Mutations in a minibinder against a Lachnoanaerobaculum DUF1492 protein

The target was a DUF1492 domain-containing protein from Lachnoanaerobaculum. Its site was a largely helical surface bearing charged, polar and aromatic side chains.

Target sequence: MTAKEYLRQLKTLDCLIKAKELEKERLISLAEKVSVSLSEKVQGGSGGGAENAIVDSVDLEKEITADIKKLVELLEEARGFINKLDNERYKAVLSMRYISDMTFETIADTMHYSLGTIHNLHARGLKEFDKVFSEKK

Starting minibinder, 94 residues: GYDLEALAAAALRRARELRRTGASEPEIEETREGLSYFFDGVEFEFDGRTIQADALSIIESEDQVTVYIFDASQPERIDPIRIVAPPEYADLLR

Predicted starting complex, target first:
């Protein structure tokens, strides 16, 4: 696994968690909609669709919790690697990008550099990160 | 020296090639300056030479395309080669 692939998995896992949260919200919403409809039409009728959606949402919530724990572990590990870099600008850019999940534009605004300069610091920082990452792996 | 628009065109064609082959996937972000494409570690041919760039940044807007090239042979410089090209140069990226 390359250093770039390692750092990108943080963003991929974060996106996956967000996607599962949206799916969970949709399942809960659908269950509420079915329950209201059934109450209006048939009292005591089967609520199997709503019950299935609620069960699915609980299972999905367990998956989300597990993924969050994994993300926290990866962030702690990545922070450890970033902190071993010698260059403070590389540390700042990589930390803001991968630990704080900031856009390059926001990083540029925060550090008072141009977007292009942030892209350069990021690319050079990744090269130094790769040296640290390869030594530990 | 350089014909800067020709250099920008070479960089844009290389960026297109990297995207189409999947050899390097750019990080793409909307910014207030336009749609930003970021490539790290890019090598391309220009005027019979191989250009080694630590980073290649492209910002596409309605009015212009800006290309930033960070020459790997000058590691102490943080200033890019900055080229502003007409907006139709964005077609080279497609």
């Amino acid at each position: 696994m390359t250093a770039k692939e390692y750092l990108r998995q943080l963003k991929t896992l974060d996106c996956l968690i967000k996607a599962k949260e949206l799916e969970k919200e949709r399942l809960i919403s659908l269950a509420e909609k079915v329950s209201v409809s059934l109450s209006e039409k048939v009292q005591g009728g089967s609520g199997g669709g709503a019950e299935n959606a609620i069960v699915d949402s609980v299972d999905l919530e367990k998956e989300i919790t597990a993924d969050i724990k994994k993300l926290v572990e990866l962030l702690e590990e990545a922070r450890g690697f970033i902190n071993k870099l010698d260059n403070e600008r590389y540390k700042a850019v990589l930390s803001m990008r991968y630990i704080s999940d900031m856009t390059f534009e926001t990083i540029a605004d925060t550090m008072h550099y141009s977007l292009g300069t942030i892209h350069n610091l990021h690319a050079r920082g990744l090269k130094e990160f790769d040296k640290v990452f390869s030594e530990k792996k | 020296g350089y014909d800067l628009e020709a250099l920008a065109a070479a960089a844009l064609r290389r960026a297109r090639e990297l995207r189409r082959t999947g050899a390097s996937e750019p990080e793409i972000e909307e910014t207030r300056e336009g749609l930003s494409y970021f490539f790290d570690g890019v090598e391309f041919e220009f005027d019979g030479r191989t250009i080694q760039a630590d980073a290649l940044s492209i910002i596409e807007s309605e009015d212009q395309v800006t290309v930033y090239i960070f020459d790997a042979s000058q590691p102490e410089r943080i200033d890019p080669i900055r080229i502003v090209a007409p907006p139709e140069y964005a077609d080279l990226l497609r």

The binder met the site with strands and loops, reaching target Lys4, Arg97, the region from Thr103 to Asp109, and the helix from Leu115 to Lys127. All structures and binding outcomes were computational predictions, and none was measured. Each trial was compared with the parent sequence, the best design up to that point.

Trial 1, p.Asp54Ser, was predicted to be neutral. On the binder's fourth strand, Asp54 had formed salt bridges with target Arg124 and Lys127. Serine instead hydrogen-bonded to target Asn120 and Arg124, which may have offset the lost charge pairing. The mutation was not kept.

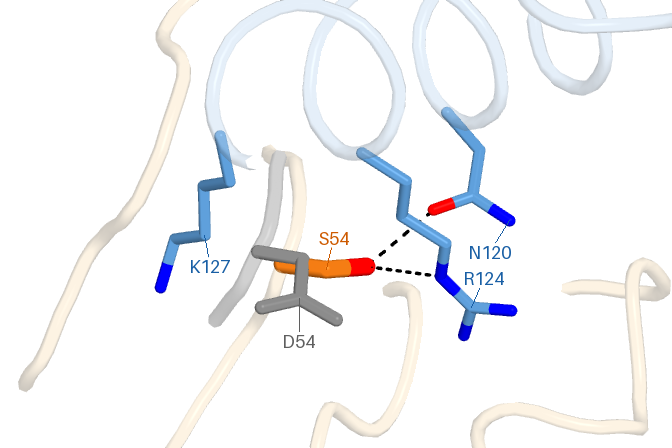
Binder p.Asp54Ser with target Asn120, Arg124 and Lys127, showing the old side chain in gray, the new one in orange and target residues in blue. In every panel, a dashed line is a polar contact in that particular model; some don't hold up in repeat predictions, and the text doesn't count them.

In trial 2, p.Asp40Ile left computed binding about the same. This second-strand position traded a salt bridge with target Lys4 for nonpolar contact with Lys4 and Ala123, apparently an even exchange. The parent sequence stood.

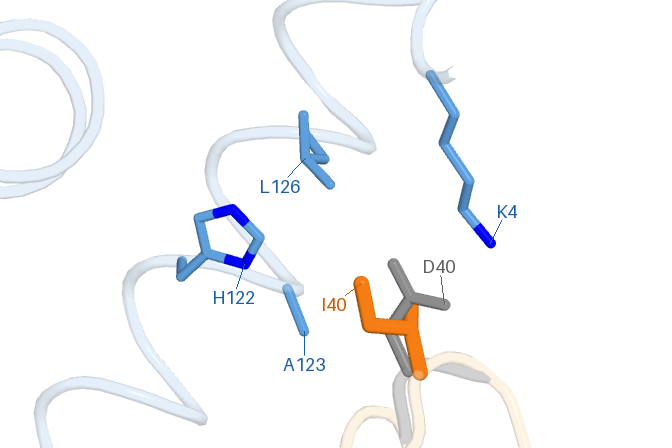
Binder p.Asp40Ile with target Lys4, His122, Ala123 and Leu126.

Trial 3, p.Ser57Asn, was predicted to be strongly deleterious and was dropped. Ser57, on the binder's fourth strand, had rested against target His119 and hydrogen-bonded to it. The mutant could not be placed reliably on the target, perhaps because the larger amide did not fit where the hydroxyl had.

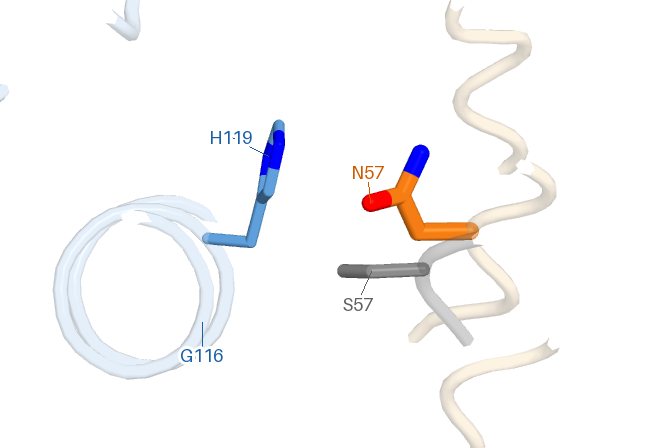
Binder p.Ser57Asn with target Gly116 and His119.

With p.Glu27Trp in trial 4, computed binding went up sharply. On the binder's first strand, Glu27 had formed a salt bridge with target Arg97 and touched Phe104. Tryptophan gave up the bridge and lay against target Lys4, Arg8, Phe104 and His122. Its broad ring probably buried more surface among these rings and long side chains. Elsewhere, binder Glu25 gained contact with target Arg8, while binder Ile59 lost contact with target Leu115. This design became the parent sequence.

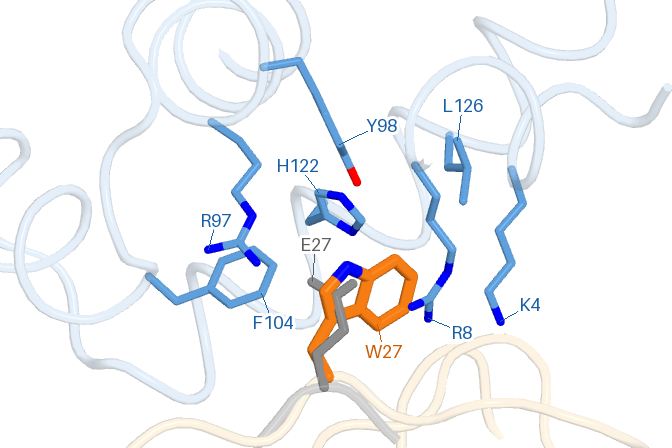
Binder p.Glu27Trp with target Lys4, Arg8, Arg97, Phe104 and His122.

Trial 5, p.Glu33Arg, was predicted to be neutral. Neither side chain at this binder loop position engaged the target consistently. Binder Ile59 and Tyr68 picked up contacts with target Leu115 and Gly116, respectively, without evident benefit, and the mutation was set aside.

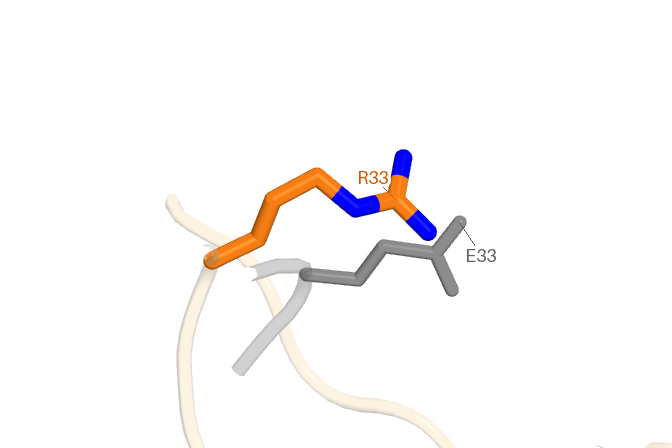
Binder p.Glu33Arg, with no target residue near enough to draw.

In trial 6, p.Glu29Val was predicted to destabilize the complex severely and was rejected. From the binder's first strand, Glu29 had paired with target Arg97, lain against Thr103 and Phe104, and hydrogen-bonded to the Phe104 backbone. With valine, no dependable binding arrangement emerged. A short nonpolar side chain could supply neither the salt bridge nor the hydrogen bond, a likely reason for the loss.

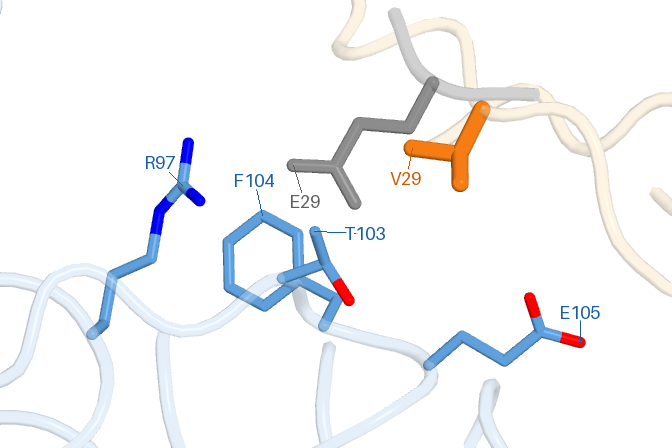
Binder p.Glu29Val with target Arg97, Thr103, Phe104 and Glu105.

Trial 7 introduced p.Ser24Trp, and computed binding went down. Ser24, in a binder loop, had hydrogen-bonded to target Lys4, whereas tryptophan only grazed that residue. The ring seemingly found too little surface to repay the lost bond, and serine stayed.

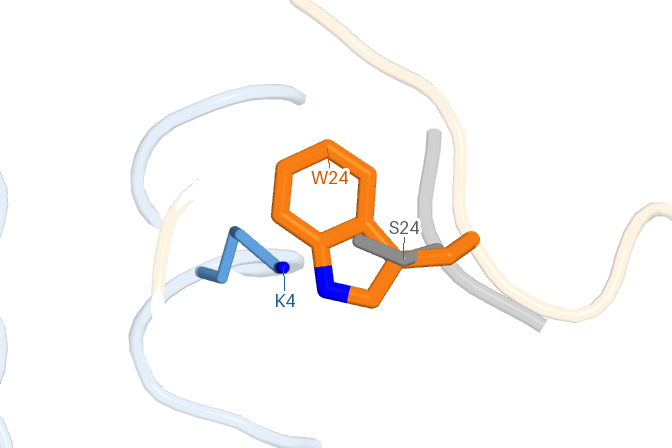
Binder p.Ser24Trp with target Lys4.

Trial 8 combined p.Arg32Lys and p.Arg77Leu, both in binder loops, and was predicted to be neutral. Lys32 kept the backbone hydrogen bond to target Glu105 and the salt bridge to Asp109, but lost arginine's packing and charge pairing with Glu105. Binder Arg77 had bonded through its backbone to target Arg124, which leucine merely brushed. Neither mutation was carried forward.

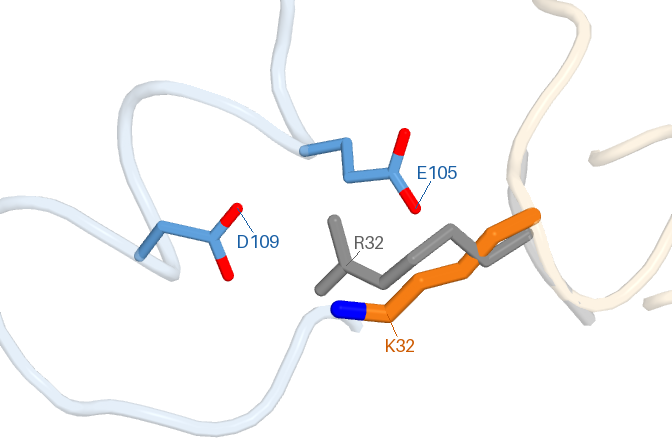
Binder p.Arg32Lys with target Glu105 and Asp109.

In trial 9, p.Asp40Gln with p.Ala55Lys sent computed binding down steeply, and the pair was discarded. Binder Asp40 had paired with target Lys4 and touched Ala123, while binder Ala55, on the fourth strand, had skimmed target His119, Asn120 and Ala123. The mutant's placement was uncertain. A long, positive lysine may have crowded this already basic helix, but the mutations were not tested separately.

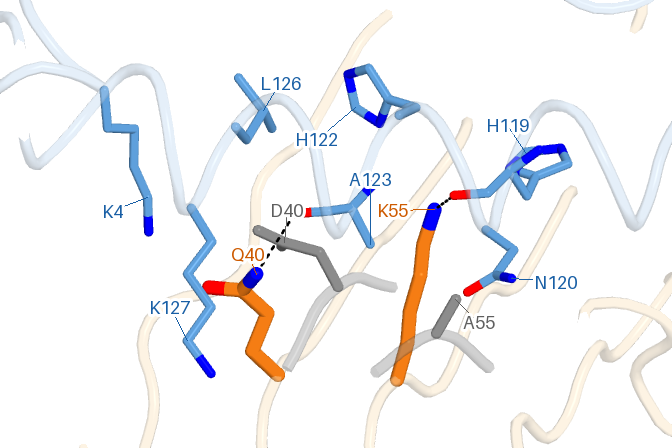
Binder p.Asp40Gln and p.Ala55Lys with target Lys4, His119, Asn120, Ala123 and Lys127.

Trial 10, p.Asp54Leu, left computed binding essentially level and was not retained. Leucine replaced the salt bridges to target Arg124 and Lys127 with packing against the same residues, plausibly along their hydrocarbon stems. Binder Asp40 also lost contact with target Ala123. As with serine, the charge at position 54 appeared dispensable.

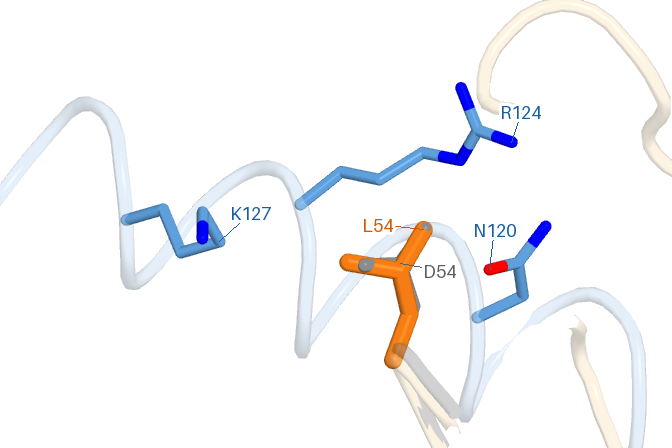
Binder p.Asp54Leu with target Asn120, Arg124 and Lys127.

Trial 11 paired p.Glu29Met with p.Ser36Asn and was predicted to be highly deleterious. Binder Ser36, on the second strand, had made only glancing contact with target Leu115 and His119. No convincing complex was modelled for the mutant. Methionine, like valine, lacked the carboxylate that had engaged target Arg97 and the Phe104 backbone, a plausible cause, although the asparagine could also have contributed. The parent sequence was unchanged.

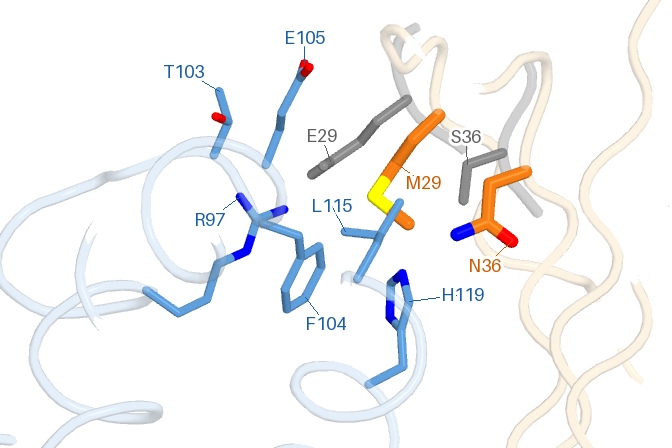
Binder p.Glu29Met and p.Ser36Asn with target Arg97, Phe104, Leu115 and His119.

In trial 12, p.Phe38Tyr was predicted to stabilize the complex. Phe38, on the binder's second strand, had nestled among target Phe104, His119, His122 and Ala123. Tyrosine preserved that packing and added hydrogen bonds to His122 and to the backbone of His119 and Ala123. The hydroxyl thus seemed to find polar partners without displacing the ring. Although binder Arg77 lost its backbone bond to target Arg124, the mutation joined the parent sequence.

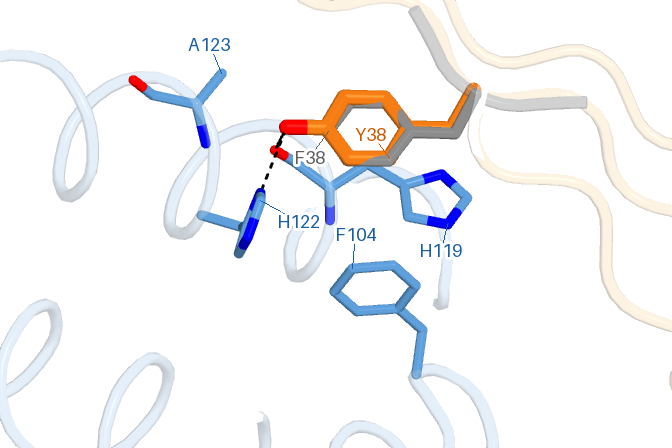
Binder p.Phe38Tyr with target Phe104, His119, His122 and Ala123.

Trial 13, p.Asp40Glu with p.Phe70Ser, was predicted to be beneficial, and both were carried forward. The longer Glu40 kept the salt bridge to target Lys4 and now lay along that residue rather than Ala123. On the binder's fifth strand, Phe70 had covered target Gly116, Thr117 and Asn120, whereas serine touched only Asn120. Binder Ala55 and Ser57 gained packing with target His119, and binder Tyr68 with target Ser114, while binder Glu25 and Trp27 lost contact with target Arg8. Removing the bulky ring may have let the strands settle closer, but neither mutation could be credited alone.

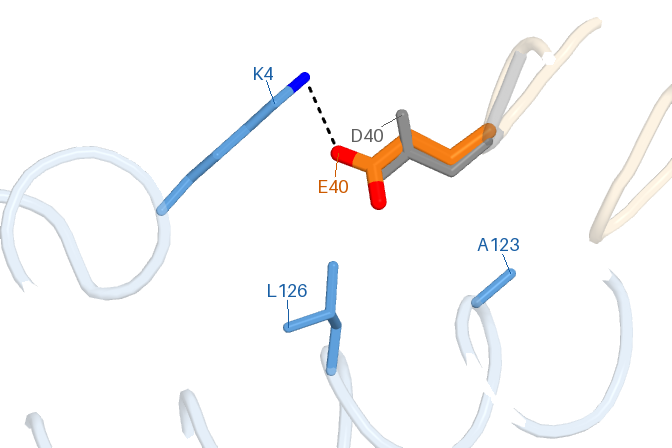
Binder p.Asp40Glu with target Lys4, Ala123 and Leu126.

With p.Asp71Pro in trial 14, computed binding held steady. This fifth-strand position hydrogen-bonded to target Arg124 through its backbone both before and after, which probably explained the tolerance. Binder Arg77 gained a backbone bond to target Asn120, but the mutation was not adopted.

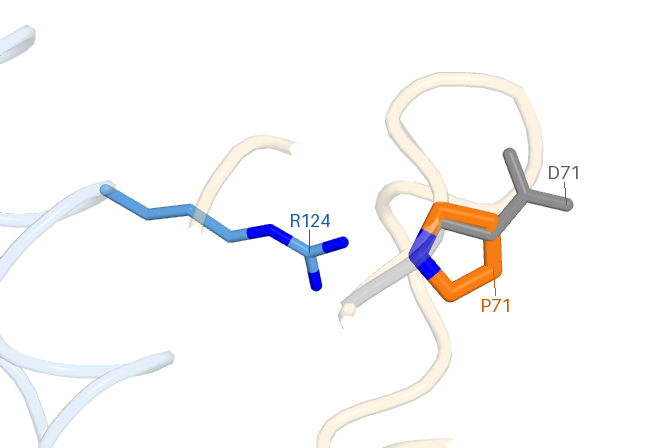
Binder p.Asp71Pro with target Arg124.

Trial 15 combined p.Arg32Leu and p.Asp54Met and was predicted to be neutral. Binder Leu32 retained only the backbone bond to target Glu105, and binder Met54 exchanged salt bridges for packing against target Ala123 and Arg124. Binder Pro75 and Arg77 lost their backbone bonds to target Arg124, and Arg77 gained one to target Asn120. The lost salt bridges may have been worth little, as is common where water competes for surface charges. The parent sequence was kept.

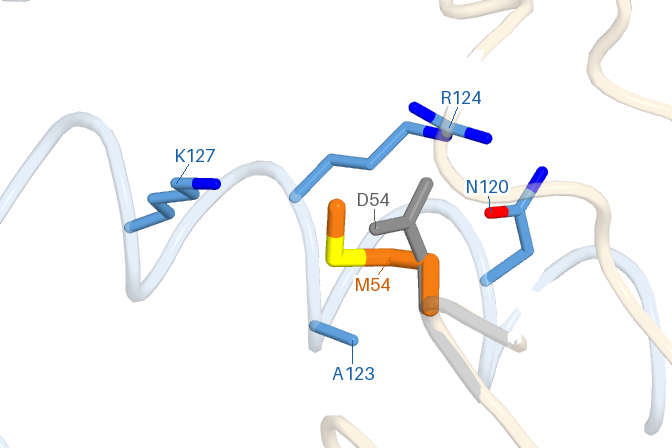
Binder p.Asp54Met with target Asn120, Ala123, Arg124 and Lys127.

In trial 16, p.Tyr68His with p.Pro80His made no clear difference to computed binding and was not kept. On the binder's fifth strand, His68 still touched target Gly116 but no longer Ser114. In a binder loop, His80 preserved proline's contacts with target Gly116 and Thr117 and added a hydrogen bond to Ser114. Among other shifts, binder Glu25 gained backbone bonds to target Lys4 and Arg8, and binder Asp79 lost its bond to target Thr117. Gains and losses may have cancelled.

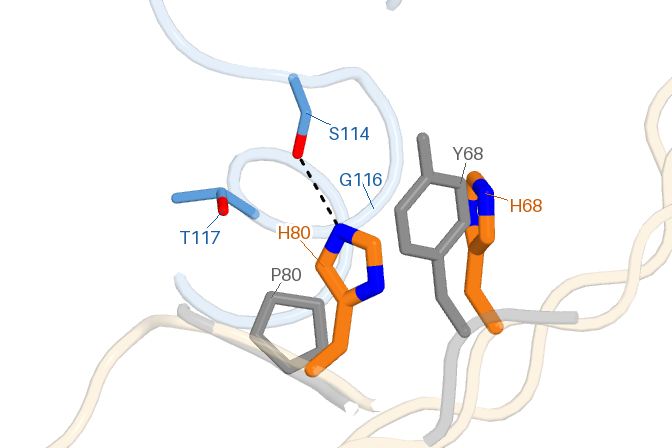
Binder p.Tyr68His and p.Pro80His with target Ser114, Gly116 and Thr117.

The best design came from trial 13 and carried p.Glu27Trp, p.Phe38Tyr, p.Asp40Glu and p.Phe70Ser. Its computed binding was far above that of the starting design, and its interface was modelled with confidence.

Final sequence: GYDLEALAAAALRRARELRRTGASEPWIEETREGLSYYFEGVEFEFDGRTIQADALSIIESEDQVTVYISDASQPERIDPIRIVAPPEYADLLR

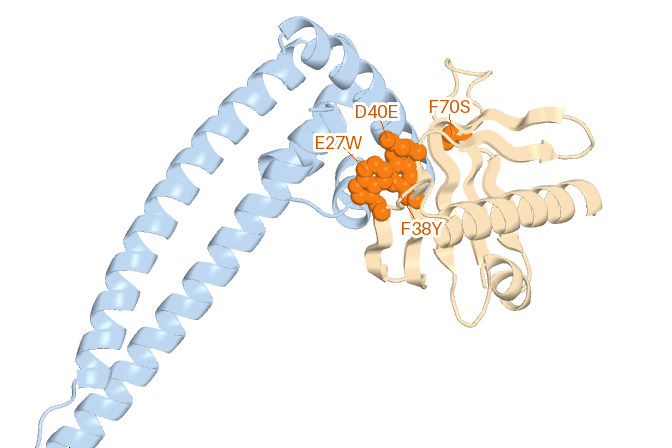
The final complex, with the target in pale blue, the binder in pale orange and side chains that differ from the start as orange spheres.

Against this target, the predictions favored aromatic binder residues around target Phe104 and His122: tryptophan at position 27 for broad packing, and tyrosine at 38 for packing plus hydrogen bonds. They also favored glutamate at 29, facing target Arg97 and the Phe104 backbone, and a small serine at 57 against target His119. Glutamate at 40, reaching target Lys4, and serine at 70 were favored as a pair. Binder positions 32, 33, 54 and 71 tolerated the replacements tried, even where salt bridges were lost. The predictions argued against removing the carboxylate at 29, enlarging 57 to asparagine, putting tryptophan at loop position 24, or combining lysine at 55 with glutamine at 40.